The starting design was a 118-residue nanobody that sat against a mostly helical surface of its target, an HRDC domain-containing protein from Pseudomonadota, touching it with all three CDRs and part of the framework. All structures here were generated by a model, and the effects on binding were predicted from them, not measured.

Target: MKHKFFAISARHPEAGEEALDTFCSQHKVSFVEKQLVMDGEQSFWSVCVTYQVANSTFKGGDSRKPKVDYKKILSTEDFGLYLELHALRKEVAERQAVPAYAVFTNEHLAAMVQQRINSKSGLEGVSNIGSKRIEHYGEDFLQKLNEFWARDFLGKSGEAQENQS

Starting nanobody: EVQLVESGGGLVQPGGSLRLSCAASDYSFSNFNMGWYRQAPGKGREFVAAILASGVTYYADSVKGRFTISRDNSKNTVYLQMNSLRAEDTAVYYCAAQDLFRRDQLYWGQGTQVTVSS

Predicted complex (target, then binder):
């Protein structure tokens, strides 16, 4: 197990967020720890990424990328949505007689959750999602995402109903 | 923190119309799911209508076809057009907001009274 530390400016986090996202996409991350260090204008997030060394041992097939454990990366609620999207992808892939990755990859599904994607234009902003995937599969996934984003909001009264037609 | 201010409530006869407004104080309004809830005396708060940050709308069955929710992100305002009002619509109407990135926080307005009486 190895550890990689990031110091992400609390005021200007954009570059640090990009570096963290890139690193986590390129390694088998076990877990991420974070702590806000309060230092006035110099306040920052101290982030420790615990990861396994990328295994260069002789892997065949589509195991060239490290498997990401989204249960450890996503919050419990976000991971729940990720699993719902995973199940929807399986259903769509079976219906369309295509492999699951031809619908959306695991990275696509995780990005939809992490970025709070709620629109077609939002999907177009997700890395490596092409317009053909969005045209063929986007509507079903956007419906699921929007239902989930509203779930707690609509459920607060105990009698929320969906009337979208 | 988000502050929500409702307006447009009042007394109206059955069959009449009112338009409620809810102004939000947060410049991140476009990231919010917005909605209206209502509470009649002695009853729990019930869902009326919602408009998501995406623009998707939801309505309770009891108001579908009579009420229309809309939003104007340039004015940080959500509207509820209430038509064909009935006595059963009498309640305090609350604006509610949920930030998509802080979903554990739900913000409520103070409420505006709507009374439908002949």
């Amino acid at each position: 197990m190895k550890h990689k530390f990031f110091a992400i400016s609390a005021r200007h986090p954009e570059a640090g967020e990009e570096a963290l996202d890139t690193f986590c996409s390129q390694h088998k991350v076990s877990f991420v720890e974070k702590q806000l260090v309060m230092d006035g204008e110099q306040s920052f997030w101290s982030v420790c990424v615990t990861y396994q060394v990328a295994n260069s041992t002789f892997k065949g097939g589509d195991s060239r990328k490290p498997k990401v454990d989204y249960k450890k990366i996503l919050s419990t609620e976000d991971f729940g949505l990720y699993l719902e999207l995973h199940a929807l992808r399986k259903e769509v892939a079976e219906r369309q007689a295509v492999p699951a990755y031809a619908v959306f990859t695991n990275e696509h599904l995780a990005a939809m959750v992490q970025q709070r994607i709620n629109s077609k234009s939002g999907l177009e902003g997700v890395s490596n999602i092409g317009s053909k995937r969005i045209e063929h599969y986007g509507e079903d996934f956007l419906q699921k995402l929007n239902e989930f984003w509203a779930r707690d909001f609509l459920g607060k009264s105990g009698e929320a109903q969906e009337n979208q037609s | 923190e988000v502050q929500l201010v409702e307006s447009g409530g009042g007394l109206v006869q059955p069959g009449g119309s009112l338009r409620l407004s809810c102004a939000a104080s947060d410049y991140s309004f476009s990231n919010f799911n917005m909605g209206w809830y209502r509470q009649a005396p002695g009853k729990g708060r019930e869902f009326v209508a919602a408009i998501l940050a995406s623009g998707v709308t939801y309505y309770a069955d009891s108001v579908k076809g009579r009420f229309t929710i809309s939003r104007d992100n340039s004015k940080n305002t959500v509207y509820l057009q209430m038509n064909s009002l009935r006595a059963e619509d009498t309640a305090v109407y609350y604006c509610a907001a949920q930030d998509l990135f802080r979903r554990d926080q739900l913000y409520w307005g103070q409420g505006t009274q709507v009374t439908v009486s002949s």

With each chain numbered sequentially, not by an antibody scheme, the binder's N33, A50, A96, Q98 and L106 surrounded target F153. Binder F47 and Y58 covered target L154, while CDR3 reached across to target R116 and E77.

Round 1 combined N33->G and Q98->F in the binder, and the prediction read as a probable loss in affinity. Both original residues had rested on target F153, and N33 had also hydrogen-bonded to the backbone of target W149. The variant could not be placed reliably, so its contacts were unknown, and the starting design remained the baseline.

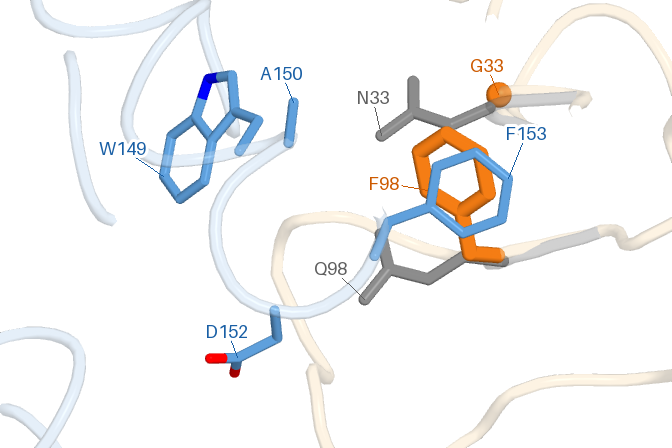
N33->G and Q98->F are overlaid on the earlier pose near target W149 and F153, with old side chains gray, new ones orange and target residues blue. Here and below, any dashes link polar atoms that lie close in one sampled model; the discussion ignores those that don't recur across predictions.

Round 2 tried F101->L, a predicted loss for binding. The phenylalanine had lain against target Q115 and R116. No dependable pose emerged for leucine, but a flat ring may suit those amide and guanidinium groups better than a smaller, branched side chain.

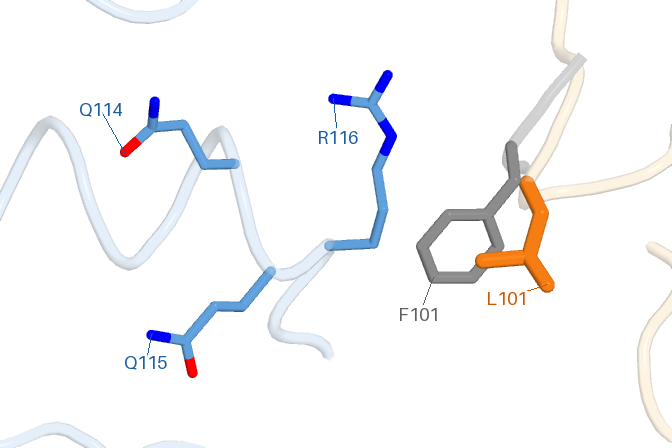
F101->L is shown beside target Q114, Q115 and R116.

With N33->G and L106->Y in round 3, the binder was expected to hold the target less firmly. Both positions had touched target F153, and the new arrangement was uncertain. Glycine at 33 had now appeared in two weaker variants, though never alone, so its own cost was unknown.

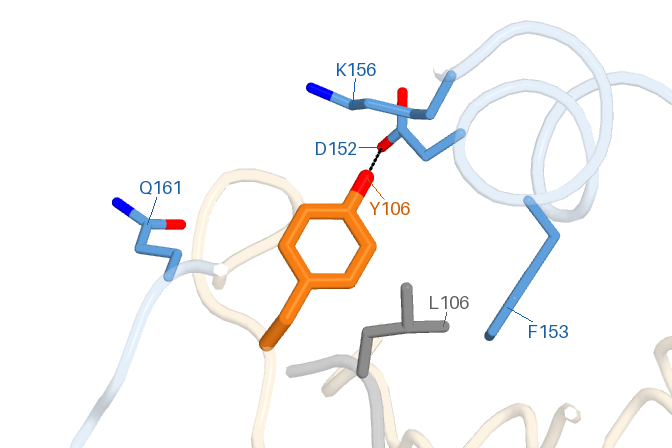
L106->Y is shown near target D152, F153 and K156.

Per the model, L52->Y with R103->F in round 4 probably impaired recognition of the target. Binder L52 had touched target N146 and A150, while R103 had formed salt bridges with target E77 and D152. Phenylalanine cannot make those bridges, a plausible cost, although the pose was unresolved.

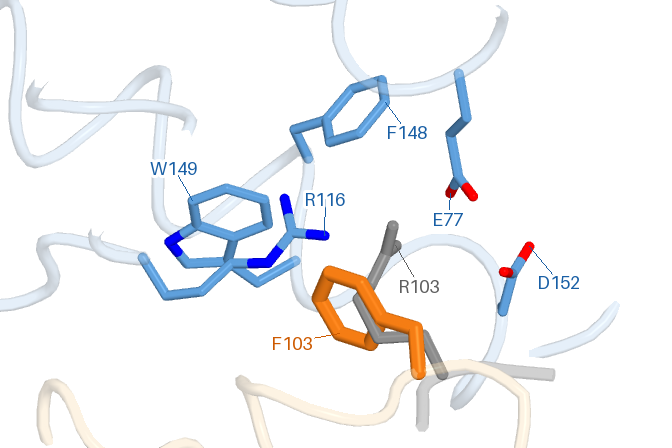
R103->F is shown among target E77, F148, W149 and D152.

After N33->W in round 5, the computed affinity was lower. With no trustworthy pose, the cause could only be inferred: tryptophan may have been too bulky beside target F153, and unable to reproduce asparagine's hydrogen bond to the target W149 backbone.

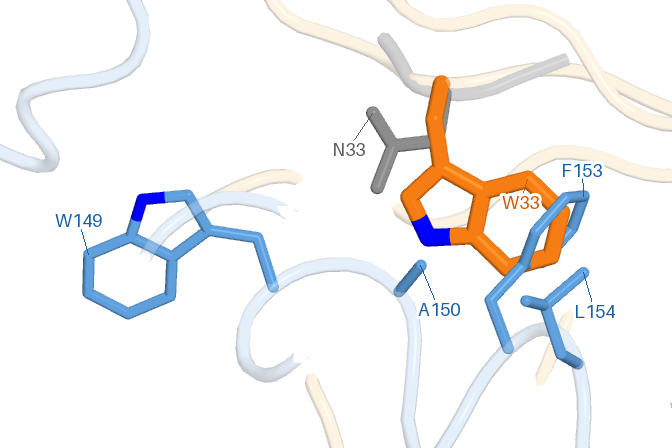
N33->W is overlaid on the earlier pose beside target W149, A150 and F153.

Round 6 paired A50->W with R103->L, and the model pointed to a drop in affinity. It gave no clear placement. Replacing the small alanine against target F153 may have caused crowding, and leucine could not keep the arginine's salt bridges. Either mutation could have been responsible.

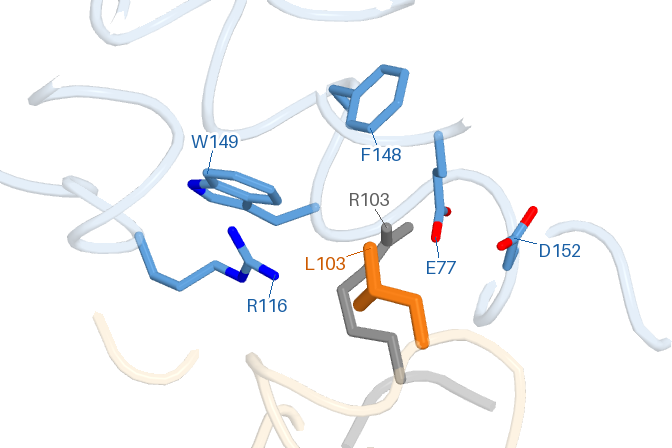
R103->L is overlaid on the earlier pose near target E77, W149 and D152.

In round 7, S54->Y and Y58->K together were a predicted setback for binding. Binder S54 had hydrogen-bonded to target N146, and Y58 had covered target L154. A charged lysine may have been a poor neighbor for that leucine, but the variant's geometry was too uncertain to tell.

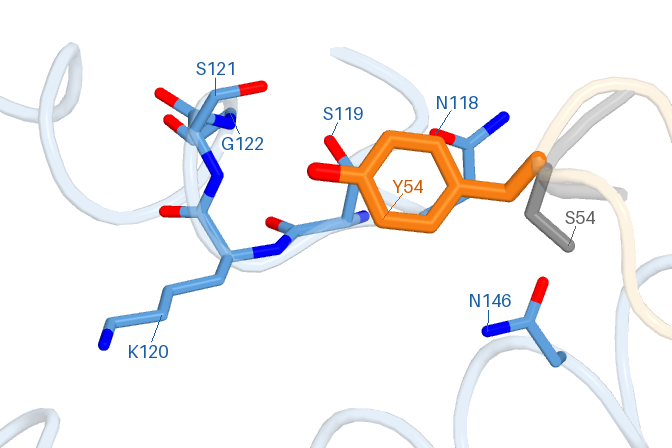
S54->Y is overlaid on the earlier pose near target N118 and N146.

With Y59->R in round 8, the modelled binder held the target about as firmly as before. The tyrosine had only grazed target Q161, so there may have been little to lose. The variant lacked a reliable pose and was not kept.

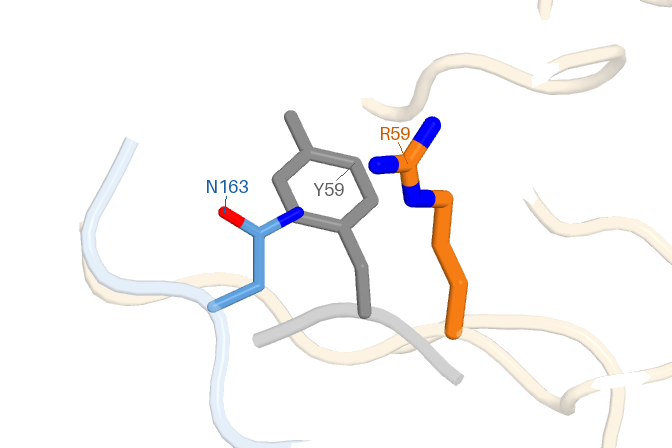
Y59->R is shown with target N163.

According to the model, L52->R in round 9 probably weakened recognition. Leucine had lain against target N146 and A150. That patch of helix may favor a compact nonpolar partner over a long charged one, though the arginine's position could not be established.

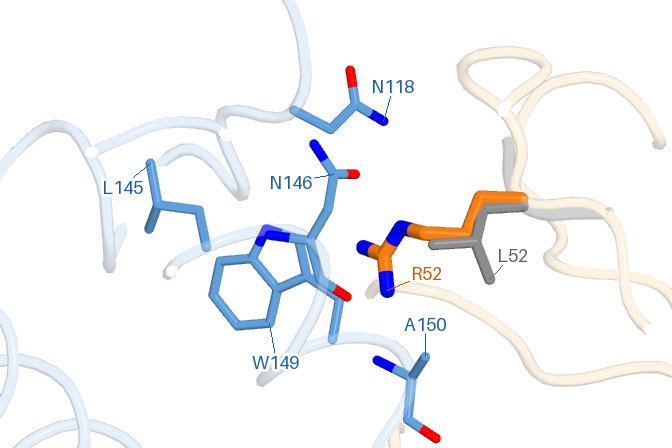
L52->R is overlaid on the earlier pose beside target N146, W149 and A150.

After Y59->K in round 10, the predicted affinity was about the same. Lysine made no lasting contact with the target, again suggesting that position 59 mattered little. Binder Y58 gained packing against target A150, and R103 against target D152, without evident benefit. The baseline was still the starting design.

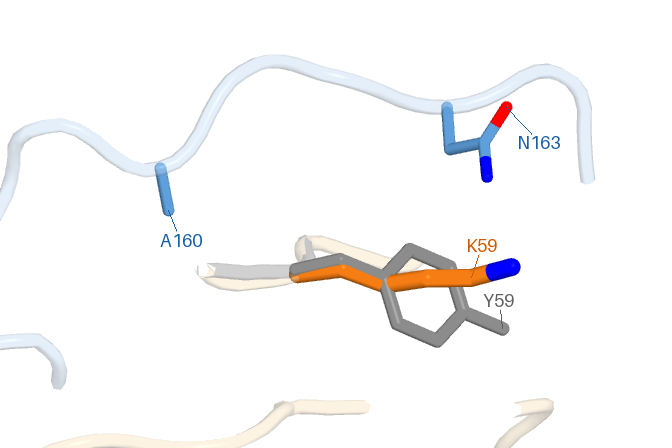
Y59->K is shown near target A160 and N163, with the old binder overlaid on the new pose.

Round 11 made R102->N, and the prediction read as a large gain in affinity. Neither residue touched the target steadily, but the pose shifted. Binder Y37 moved its hydrogen bond from the target F153 backbone to S157, and binder R45 and Y58 met target Q161 and A150, respectively. Binder S54 lost its bond to target N146, and A96 its packing against F153.

These exchanges did not clearly explain so large an effect. Removing a positive charge may have changed how CDR3 settled near target R116 and K156. This variant became the baseline.

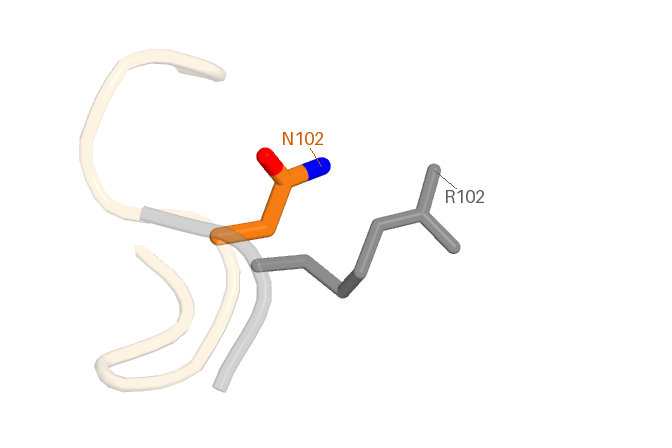
R102->N is shown with no target residue close enough to draw.

Round 12 added Y58->I and L106->I, together a predicted gain for binding. Binder I58 kept the tyrosine's contacts with target A150 and L154, suggesting that a ring was unnecessary there. I106 retained target F153, K156 and S157 and also reached A160. The wider contact may have helped, but the effects could not be separated. Both mutations were carried forward.

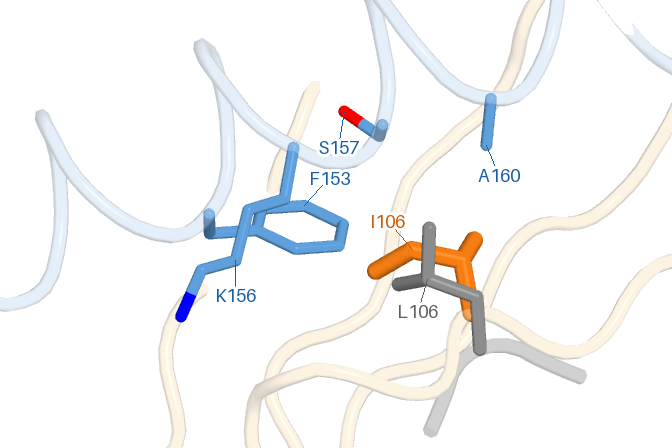
L106->I is shown against target F153, K156, S157 and A160.

With G35->N and L100->P in round 13, the binder was predicted to grip less firmly. N35 pressed against target F153, which glycine had hardly reached, and hydrogen-bonded to S157. P100 kept the backbone bond to target R116 but gave up W149, and binder A50 came away from F153. The lost packing may have outweighed the additions, and neither mutation was kept.

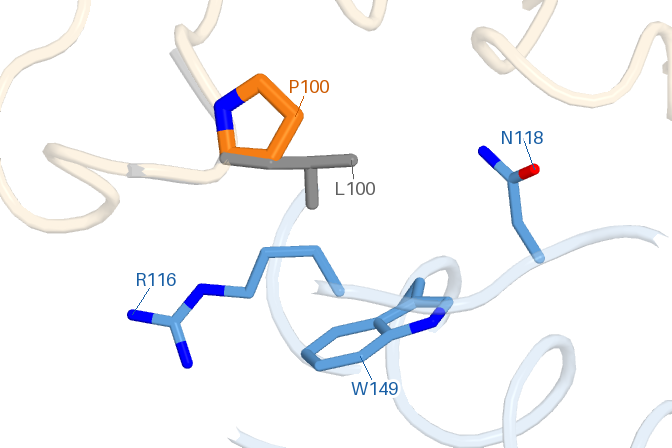
L100->P is shown beside target R116, N118 and W149.

Per the model, S28->T in round 14 probably left recognition intact. Neither side chain at this CDR1 position made a persistent contact with the target, and the baseline stayed as it was.

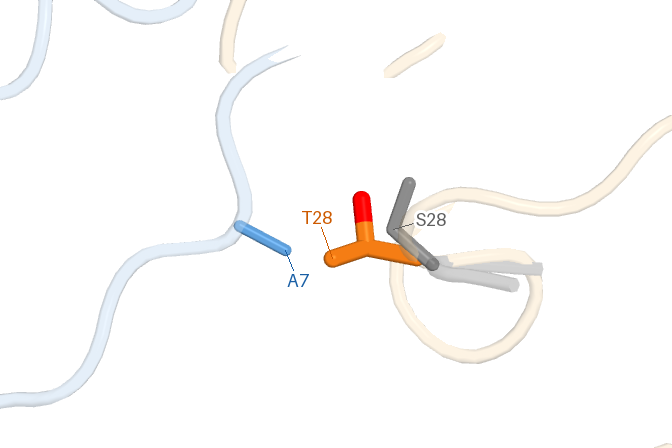
S28->T is shown near target A7, with the old binder overlaid on the new pose.

After Q98->I and D104->N in round 15, the computed affinity was far lower. I98 still touched target D152 and F153 but lacked glutamine's hydrogen bond to D152. N104 removed a like-charge approach to target E77, but also the salt bridge to K156, and binder I106 lost contact with F153. Losing both polar links plausibly drove the fall, in unknown shares. The pair was dropped.

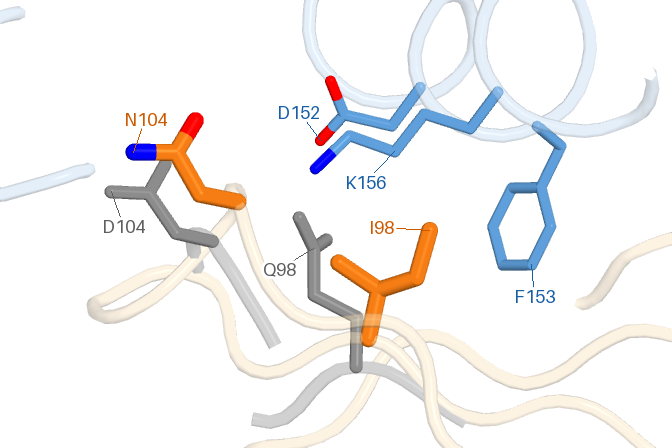
Q98->I and D104->N are shown near target D152, F153 and K156, with the old binder overlaid on the new pose.

Round 16 paired V56->I with A96->N, and the model indicated a probable rise in affinity. The longer I56 reached target N146, where valine had made no steady contact. N96 rested against target F153, which alanine had only brushed, and hydrogen-bonded to S157. That serine in turn lost its bond to binder Y37 and its contact with I106. Either mutation may have filled spare room, and both joined the baseline.

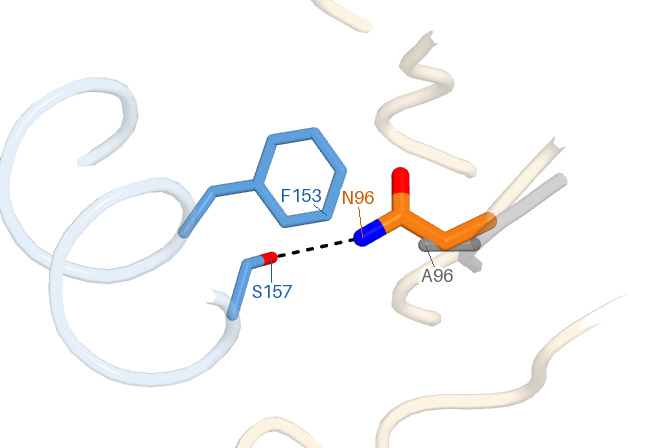
A96->N is shown beside target F153 and S157.

In round 17, S54->D with D104->T was a predicted loss for binding. D54 stayed against target N118 and added a hydrogen bond to N146, while T104 merely skimmed target E77 and K156. As in round 15, the salt bridge to K156 disappeared, which suggested that it mattered, though position 104 was never changed alone. Neither mutation was kept.

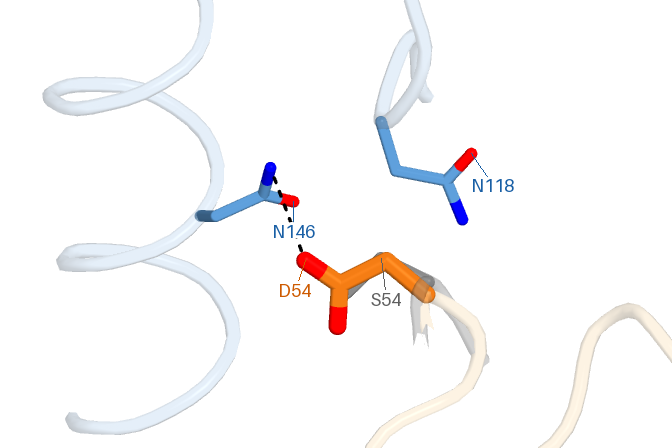
S54->D is shown with target N118 and N146.

The best design overall came from round 16. It carried V56->I, Y58->I, A96->N, R102->N and L106->I, had a confidently modelled interface, and was predicted to bind far better than the start.

Final nanobody: EVQLVESGGGLVQPGGSLRLSCAASDYSFSNFNMGWYRQAPGKGREFVAAILASGITIYADSVKGRFTISRDNSKNTVYLQMNSLRAEDTAVYYCNAQDLFNRDQIYWGQGTQVTVSS

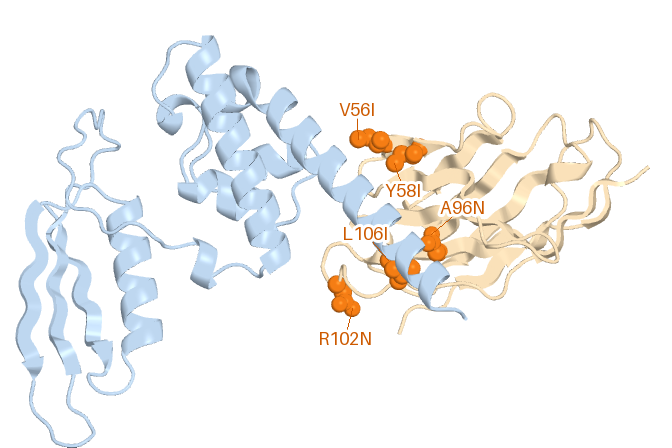
The final complex is shown with the target pale blue, the binder pale orange and side chains that differ from the start as orange spheres.

The predictions favored a binder that enclosed target F153 with small to medium side chains: N33, A50, N96, Q98 and I106. Nonpolar binder residues covered the neighboring helix surface, with F47 and I58 on target L154, L52 on A150, I56 on N146 and L100 on W149, while aromatic F101 lay against Q115 and R116. The favored polar links ran from binder Q98 to target D152, N96 to S157, D104 to K156, and R103 to E77, D78 and D152. The clearest single gain came from neutral asparagine in place of arginine at binder position 102, outside the steady contacts.

The predictions disfavored tryptophan at binder position 33, arginine at 52 and leucine at 101. On the weaker evidence of paired mutations, they also argued against adding other large rings around target F153, placing proline at 100, or giving up the polar links of binder Q98, R103 and D104.